# Side Chains at an Interface: A Minibinder for a GreA/GreB Domain Protein

The target was a transcription elongation factor GreA/GreB C-terminal domain-containing protein from Paenibacillus, possibly just one domain of it.

Target sequence: MNLSIPESGLKSRLVRQLVVLGEEKKKFLDNYFPVYGKKRNEMNSYLSNYTRAVEKLLESAEHNEELLNNVVLIGSQITISYISEQSEQSESFTIDFPNKANAEYNRISFLSPVGYPLLLTEPGDVVTVETPAGVVRIRVESIRLTPEARGAWIA

Starting binder: MEELTFAELMRVYAAYPSPKERGPSARKLLERVGILSPEEAKEMSDEEINELFEKILAEFIRRLQR

Modelled complex:
């Protein structure tokens, strides 16, 4: 048996994602960050770090697919809590490529102000999101990588 | 009409990276809940819609942080 046989769907999904990210990274950067400079360099590093983390995760998860649910990935459905002194409100989002973002289905782009800091976080992590409208604090409650999303991002 | 919630506002805010991409969804939400009339929703620019959306979201965030 070997990992090239996509029996689970989750591992093959991540392998395909790595291929897409490798092949489409320049087009993505040219489309979303066309100005050469600090923001483009940061995004390039962000995607490289993500890719490296996924590669390591696939190696670690060879015999334990549940490890794919230990960290927020592109394609993960996550449950989060908005933290306040008066209450904690929770909800679920799917983090996805920008072309899949859709508020009606709770799909958020990893480029959004909320999606961007959530990638590669783990259950229990707290993220502070500074917005023009104010500061929102979010705790990651649970993560589940979804088995198959339609298509990779397409520019 | 329908009562607007923080979760509904955050679903729209969290989905998209920019005000430009968020505008159509913000417009739809604010019309559905009755904050915008059909005429206002049709006539206001996406920029005007996002300014209003952000003011409303800011008020909900202030209430959350109290």
């Amino acid at each position: 048996m070997n990992l090239s046989i996509p029996e689970s769907g989750l591992k093959s999904r991540l392998v395909r994602q790595l291929v897409v990210l490798g092949e489409e990274k320049k087009k993505f950067l040219d489309n979303y960050f066309p100005v050469y400079g600090k923001k483009r360099n940061e995004m390039n590093s962000y995607l490289s770090n993500y890719t490296r983390a996924v590669e390591k995760l696939l190696e670690s998860a060879e015999h334990n697919e549940e490890l794919l649910n230990n960290v927020v990935l592109i394609g993960s459905q996550i449950t989060i809590s908005y933290i306040s002194e008066q209450s904690e409100q929770s909800e679920s989002f799917t983090i996805d490529f920008p072309n899949k973002a859709n508020a009606e289905y709770n799909r958020i782009s990893f480029l959004s102000p909320v999606g961007y800091p959530l990638l590669l976080t783990e259950p229990g992590d707290v993220v502070t999101v500074e917005t023009p409208a104010g500061v929102v604090r979010i705790r990651v409650e649970s993560i589940r990588l979804t088995p198959e999303a339609r298509g990779a991002w397409i520019a | 009409m329908e009562e607007l919630t923080f979760a509904e506002l955050m679903r729209v805010y969290a989905a998209y990276p920019s005000p430009k991409e968020r505008g159509p969804s913000a417009r739809k939400l604010l019309e559905r809940v009755g904050i915008l009339s059909p005429e206002e929703a049709k006539e206001m620019s996406d920029e005007e819609i996002n300014e209003l959306f952000e003011k409303i979201l800011a008020e909900f965030i202030r209430r959350l942080q109290r």

This 66-residue helical minibinder lay mainly against the target's strands and loops. Its first helix ran from target Tyr82 and Glu91 to Ser109 and Val114, the following loop reached target Ala103 and Leu111, and its fourth helix met target Ser84 and Ala133 to Val136.

All structures were generated by a model, and binding effects were predicted by scoring them, not measured. Each step mutated the baseline, the best binder up to that point.

## Step 1: Tyr13His/Ala14Ser

Tyr13His/Ala14Ser was strongly disfavored by the calculation, which could not place the variant reliably. In the first helix, Tyr13 had rested on target Pro113, Val114 and Thr131, and Ala14 on target Phe93 and Val114. Both replacements were more polar, plausibly a poor match for this largely nonpolar patch.

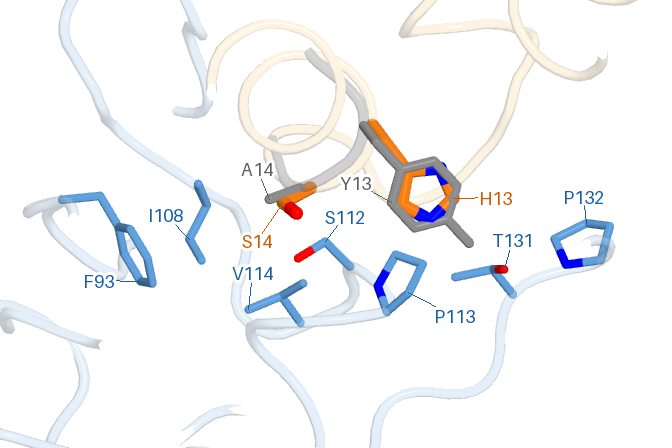
Tyr13His/Ala14Ser near target Phe93, Pro113 and Val114, with old side chains gray, new ones orange and target residues blue. Here and below, any dashes link polar atoms that lie close in one sampled model; the text follows the consensus of the predictions, so the two can differ.

## Step 2: Val12Gly/Ala14Lys/Ile61Leu/Gln65Tyr

This variant was predicted to bind much worse, and its position was uncertain. Glycine can destabilize a helix, and lysine brought length and charge to the Ala14 site. In the fourth helix, the changes also risked Ile61's fit against target Val136 and Gln65's hydrogen bond to the backbone of target Val135.

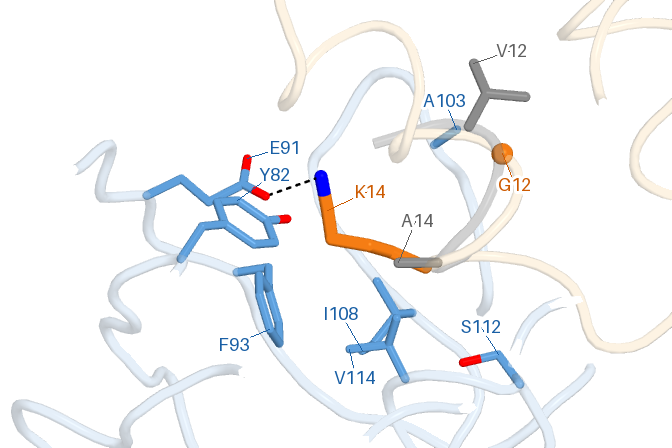
Ala14Lys and Val12Gly with target Phe93, Ala103 and Val114.

## Step 3: Ala15Leu

With Ala15Leu, predicted affinity fell steeply and no dependable binding geometry emerged. Ala15 had touched target Ala103 while making a backbone-to-backbone hydrogen bond with target Ser109. Such a close approach probably left no room for leucine.

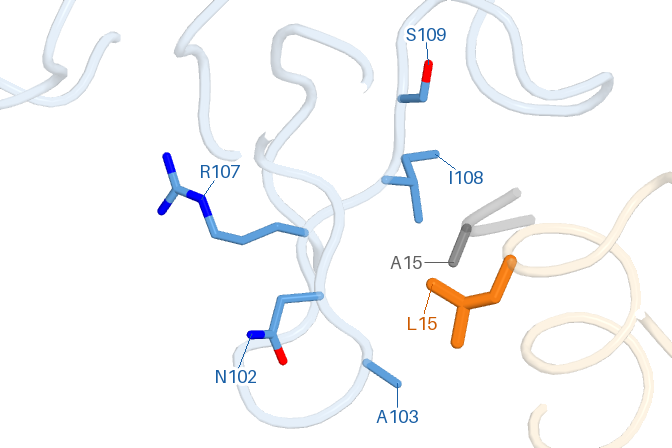
Ala15Leu beside target Ala103, Ile108 and Ser109.

## Step 4: Arg66Ser

Arg66Ser left predicted binding essentially unchanged and was not kept. Both terminal residues merely grazed target Glu85 and Gln86, suggesting that the arginine's charge contributed little.

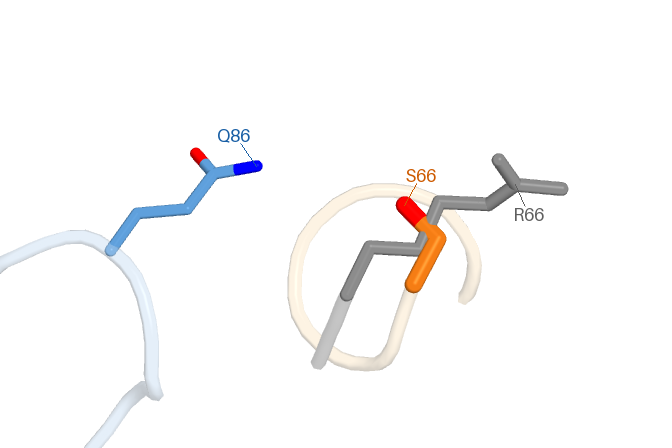
Arg66Ser near target Gln86.

## Step 5: Pro17His

Pro17His was superior by the score and became the baseline. In the loop after the first helix, proline had contacted target Ser109 and Leu111. Histidine kept Leu111 and exchanged Ser109 for target Tyr32, perhaps an aromatic partner suited to its ring.

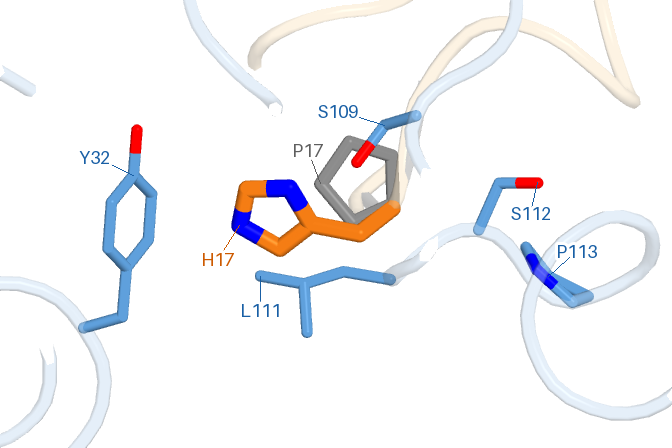
Pro17His with target Tyr32, Ser109 and Leu111.

## Step 6: Phe6Tyr/Ala7Glu/Ala15Ser/Gln65Met

The calculation heavily disfavored this combination and left its placement unresolved. Phe6 had leaned on target Tyr82 and Val136, and Ala7 on target Glu91, where a new glutamate could have been repelled. Serine also altered the close-fitting position 15, while Gln65 had only brushed target Val135. No single cause was isolated.

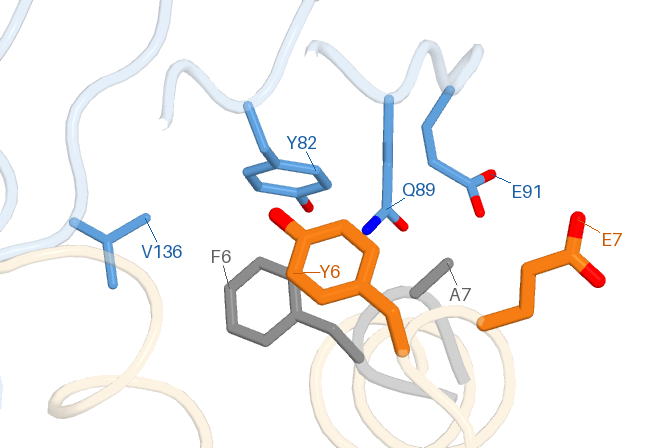
Phe6Tyr and Ala7Glu, laid onto the earlier design's pose, near target Tyr82, Glu91 and Val136.

## Step 7: Ala7Leu/His17Pro/Leu64Phe/Gln65Asn

These mutations together were predicted to bind better and formed the new baseline, with proline restored at position 17. Leu7 reached beyond target Glu91 to Tyr82 and Gln89. Where Leu64 had met only target Ser84, Phe64 spread across target Tyr82, Ile83, Ser84, Ser87 and Gln89 and made a backbone hydrogen bond to Ser84.

Asn65 hydrogen-bonded to the backbone of target Val135, Pro17 regained target Ser109, and Phe6 lost target Val136. Broader coverage around Tyr82 may explain the gain, though no mutation could be credited alone.

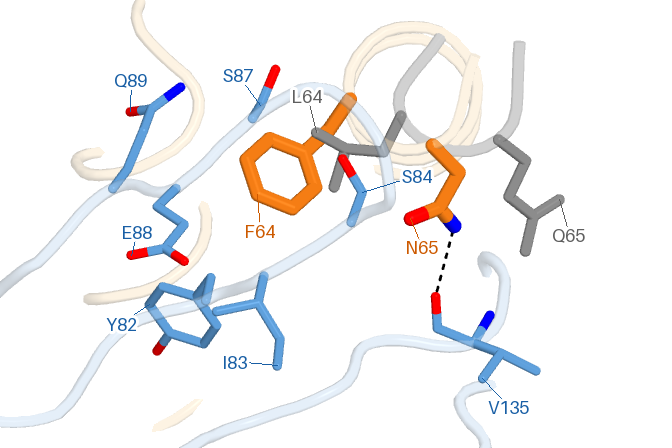
Leu64Phe and Gln65Asn with target Tyr82, Ser84, Gln89 and Val135.

## Step 8: Pro17Tyr

Pro17Tyr was far inferior by the score, with no trustworthy model of the complex. Since histidine had been accommodated earlier, losing proline's rigidity seemed an insufficient explanation. The longer tyrosine may have exceeded the space beside target Ser109 and Leu111.

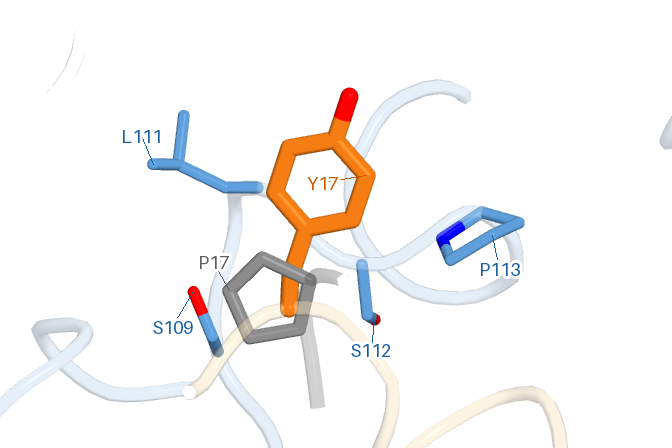
Pro17Tyr beside target Ser109 and Leu111.

## Step 9: Leu7Ala/Tyr16Thr/Glu21Leu/Ala58Asn

Predicted affinity fell sharply for this variant. Tyr16 had covered target Ala101 to Ala103 and hydrogen-bonded to the Ala103 backbone, whereas threonine only skimmed target Ser112 and Pro113. Ala7 lost target Tyr82, Asn58 kept target Ala133, and position 21 stayed off the interface. New hydrogen bonds from binder Arg11 and Arg66 apparently did not compensate.

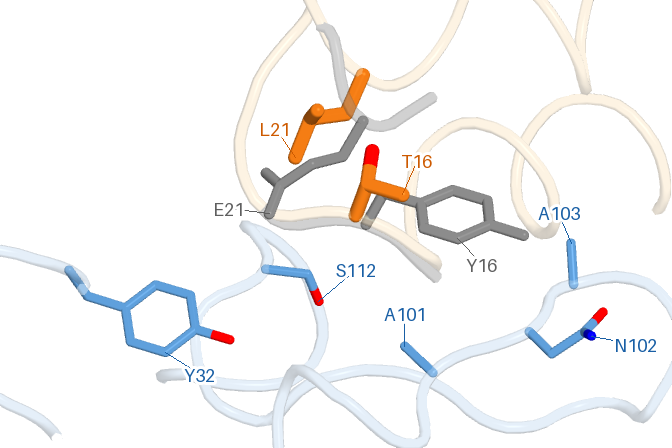
Tyr16Thr and Glu21Leu with target Tyr32, Ala101, Ala103 and Ser112.

## Step 10: Met10Gln

Met10Gln was expected to hurt binding. Both first-helix side chains contacted target Tyr82, so the difference probably lay in chemistry: a polar amide is costlier to bury against a ring than methionine's thioether.

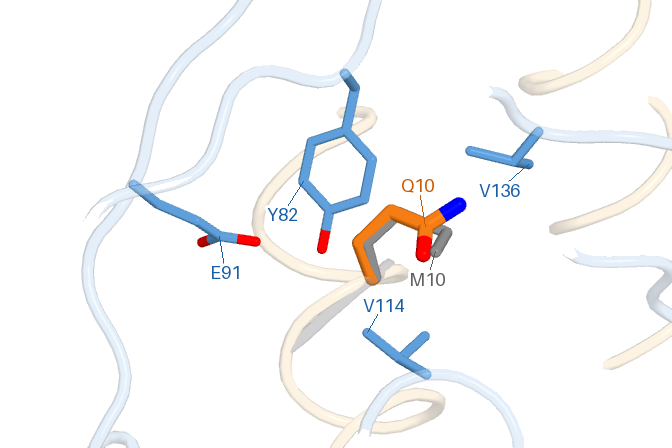
Met10Gln near target Tyr82, Val114 and Val136.

## Step 11: Glu21Val

Glu21Val was predicted to bind far worse, and the variant could not be positioned with confidence. Glu21, in the second helix, had made no stable target contact, so the interface offered no explanation. Valine's low helix propensity was one possibility.

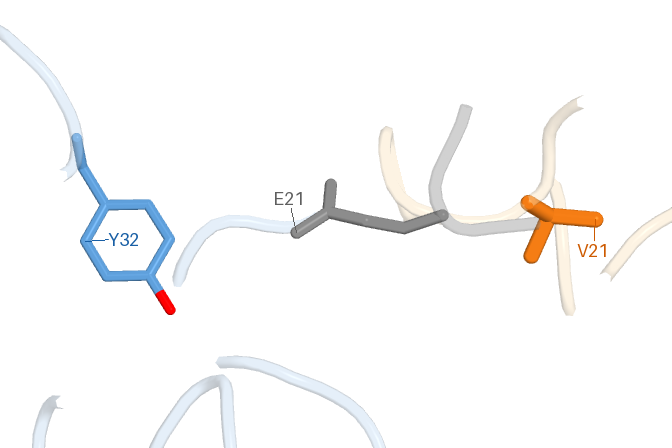
Glu21Val, laid onto the earlier design's pose, with target Tyr32.

## Step 12: Arg11Ile/Ala14Tyr

Arg11Ile/Ala14Tyr was markedly inferior by the score. Ile11 touched target Phe93, Ala103 and Asn106 but gave up the salt bridge to target Glu91. Tyr14 added hydrogen bonds to target Tyr82 and Glu91, while binder Ile61 lost target Gly134. Extra contacts did not ensure a better prediction, perhaps because of crowding or the missing charge pair.

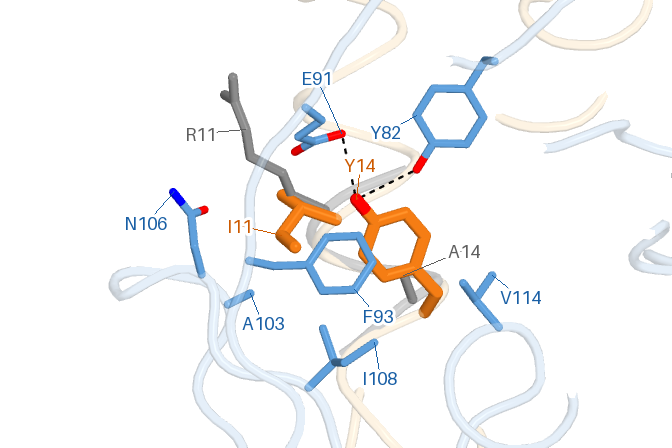
Ala14Tyr and Arg11Ile among target Tyr82, Glu91, Phe93 and Asn106.

## Step 13: Ile61Thr

Ile61Thr caused a large fall in predicted affinity. Isoleucine had spanned target Ala133, Gly134 and Val136, but threonine retained only Ala133. Being shorter and polar, it likely left this hydrophobic surface poorly covered.

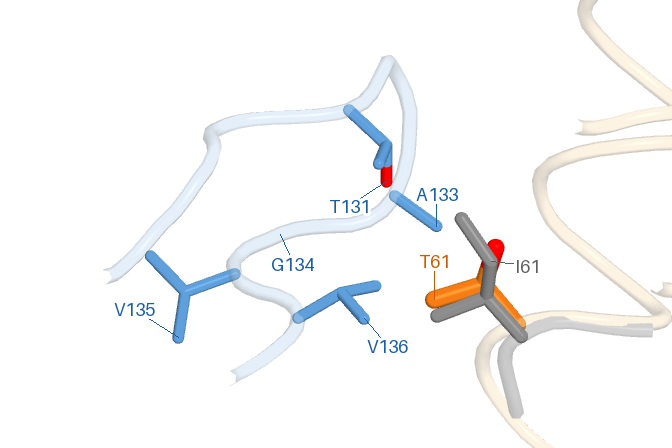
Ile61Thr against target Ala133, Gly134 and Val136.

## Step 14: Tyr13Phe/Ala14Phe

Tyr13Phe/Ala14Phe was expected to hurt binding badly and gave no credible docked arrangement. Position 13 lost only its hydroxyl. Position 14, whose backbone had hydrogen-bonded to target Ser112, gained a whole ring, making crowding a plausible but unproven cause.

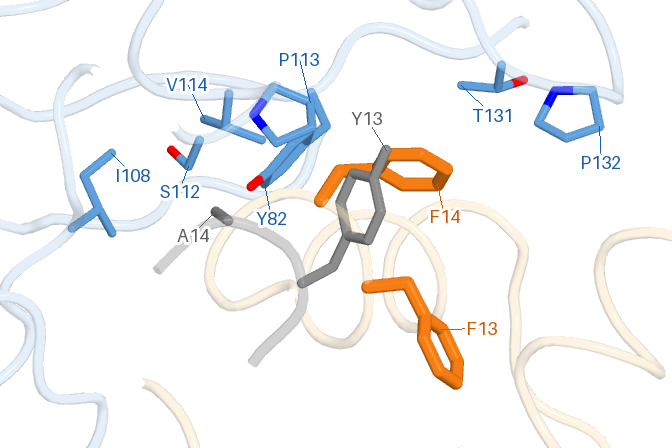
Ala14Phe and Tyr13Phe near target Ser112, Pro113, Val114 and Thr131.

## Step 15: Ala14Arg/Tyr16Phe

The calculation strongly disfavored Ala14Arg/Tyr16Phe. Arg14 gained a salt bridge with target Glu91 and a hydrogen bond to target Asn106. Phe16, lacking a hydroxyl, lost the bond to target Ala103 and kept only Ala101, while binder Pro17 lost target Ser109. A loosened loop may have outweighed the gains.

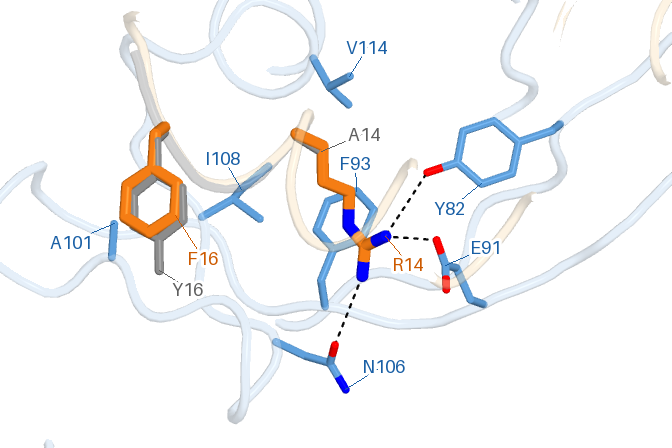
Ala14Arg and Tyr16Phe with target Glu91, Ala101 and Asn106.

## Step 16: Met1Pro/Leu7Ala/Glu31Val/Ile35Val

This variant was about level with the baseline by the score and was not adopted. Positions 1, 31 and 35 lay off the interface. Ala7 retained only target Gln89, while binder Phe64 gained target Glu88. Leucine at position 7 therefore appeared dispensable, at least in this combination.

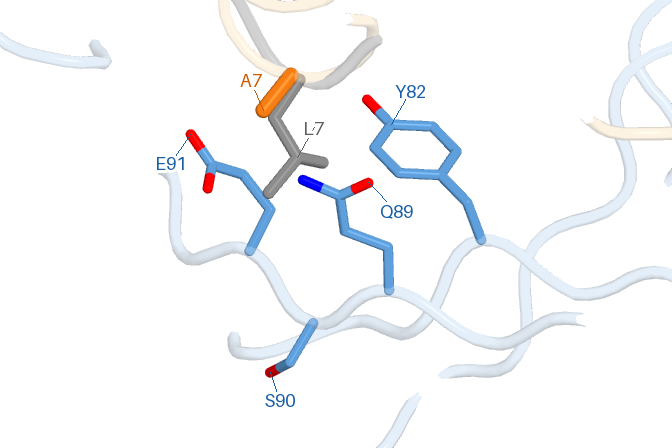
Leu7Ala near target Tyr82, Gln89 and Glu91.

## Step 17: Glu8Lys/Glu43Gly

Predicted affinity rose with Glu8Lys/Glu43Gly, which became the baseline. Neither position, in the first and third helices, contacted the target consistently before or after, so contacts did not explain the gain. Making the binder less negative might have suited the acidic groups at the target site.

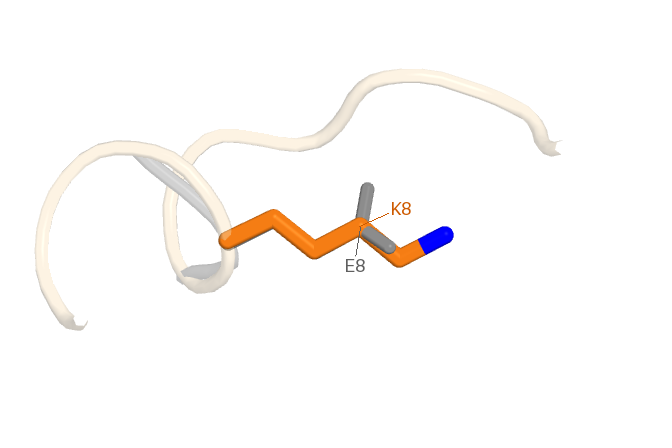
Glu8Lys, with no target residue close enough to be drawn.

## Step 18: Leu7Ala/Val12Gly/Tyr16Lys/Phe64Arg

This variant was predicted to bind much worse, with no well-defined placement. It removed Tyr16's ring from target Ala101 to Ala103 and Phe64's from around target Tyr82, substituting flexible, charged chains. It also shortened Leu7 and put glycine in a helix, so the causes could not be separated.

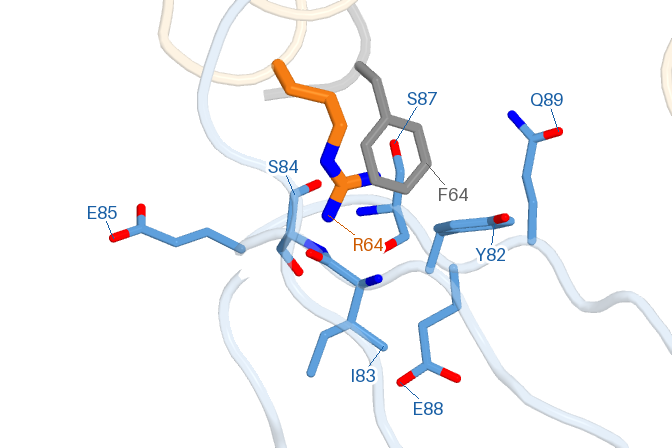
Phe64Arg, laid onto the earlier design's pose, near target Tyr82, Ser84 and Gln89.

## The resulting design

The best design came from step 17 and carried Ala7Leu/Glu8Lys/Glu43Gly/Leu64Phe/Gln65Asn. It was predicted to bind far better than the start, with a confidently modelled interface.

Final binder: MEELTFLKLMRVYAAYPSPKERGPSARKLLERVGILSPEEAKGMSDEEINELFEKILAEFIRRFNR

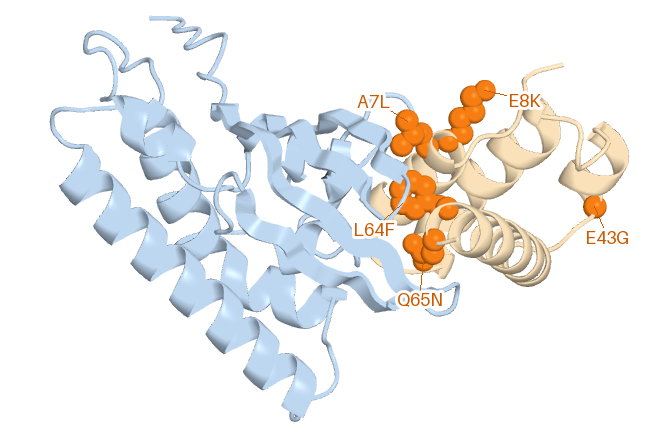
The whole final complex, with the target pale blue, the binder pale orange and side chains that differ from the start as orange spheres.

## What the target wants from a binder

The predictions favored nonpolar coverage around target Tyr82, supplied by binder Phe6, Leu7, Met10 and Phe64, and a hydrophobic Ile61 against target Ala133, Gly134 and Val136. They favored alanine at binder positions 14 and 15, where the backbone bonded to target Ser112 and Ser109, and proline or histidine at 17.

The favored design also had Tyr13 against target Pro113 and Val114, Tyr16 and Asn65 bonding to target backbone, and Arg11 paired with target Glu91. The evidence for these residues, and for Ala14 and Phe64, came from combined mutations.

The clearest things to avoid, according to the predictions, were polar replacements at binder positions 10 and 61, leucine at 15, tyrosine at 17 and valine at 21. Every variant that replaced Ala14 or Tyr16 was also strongly disfavored, even when it added contacts.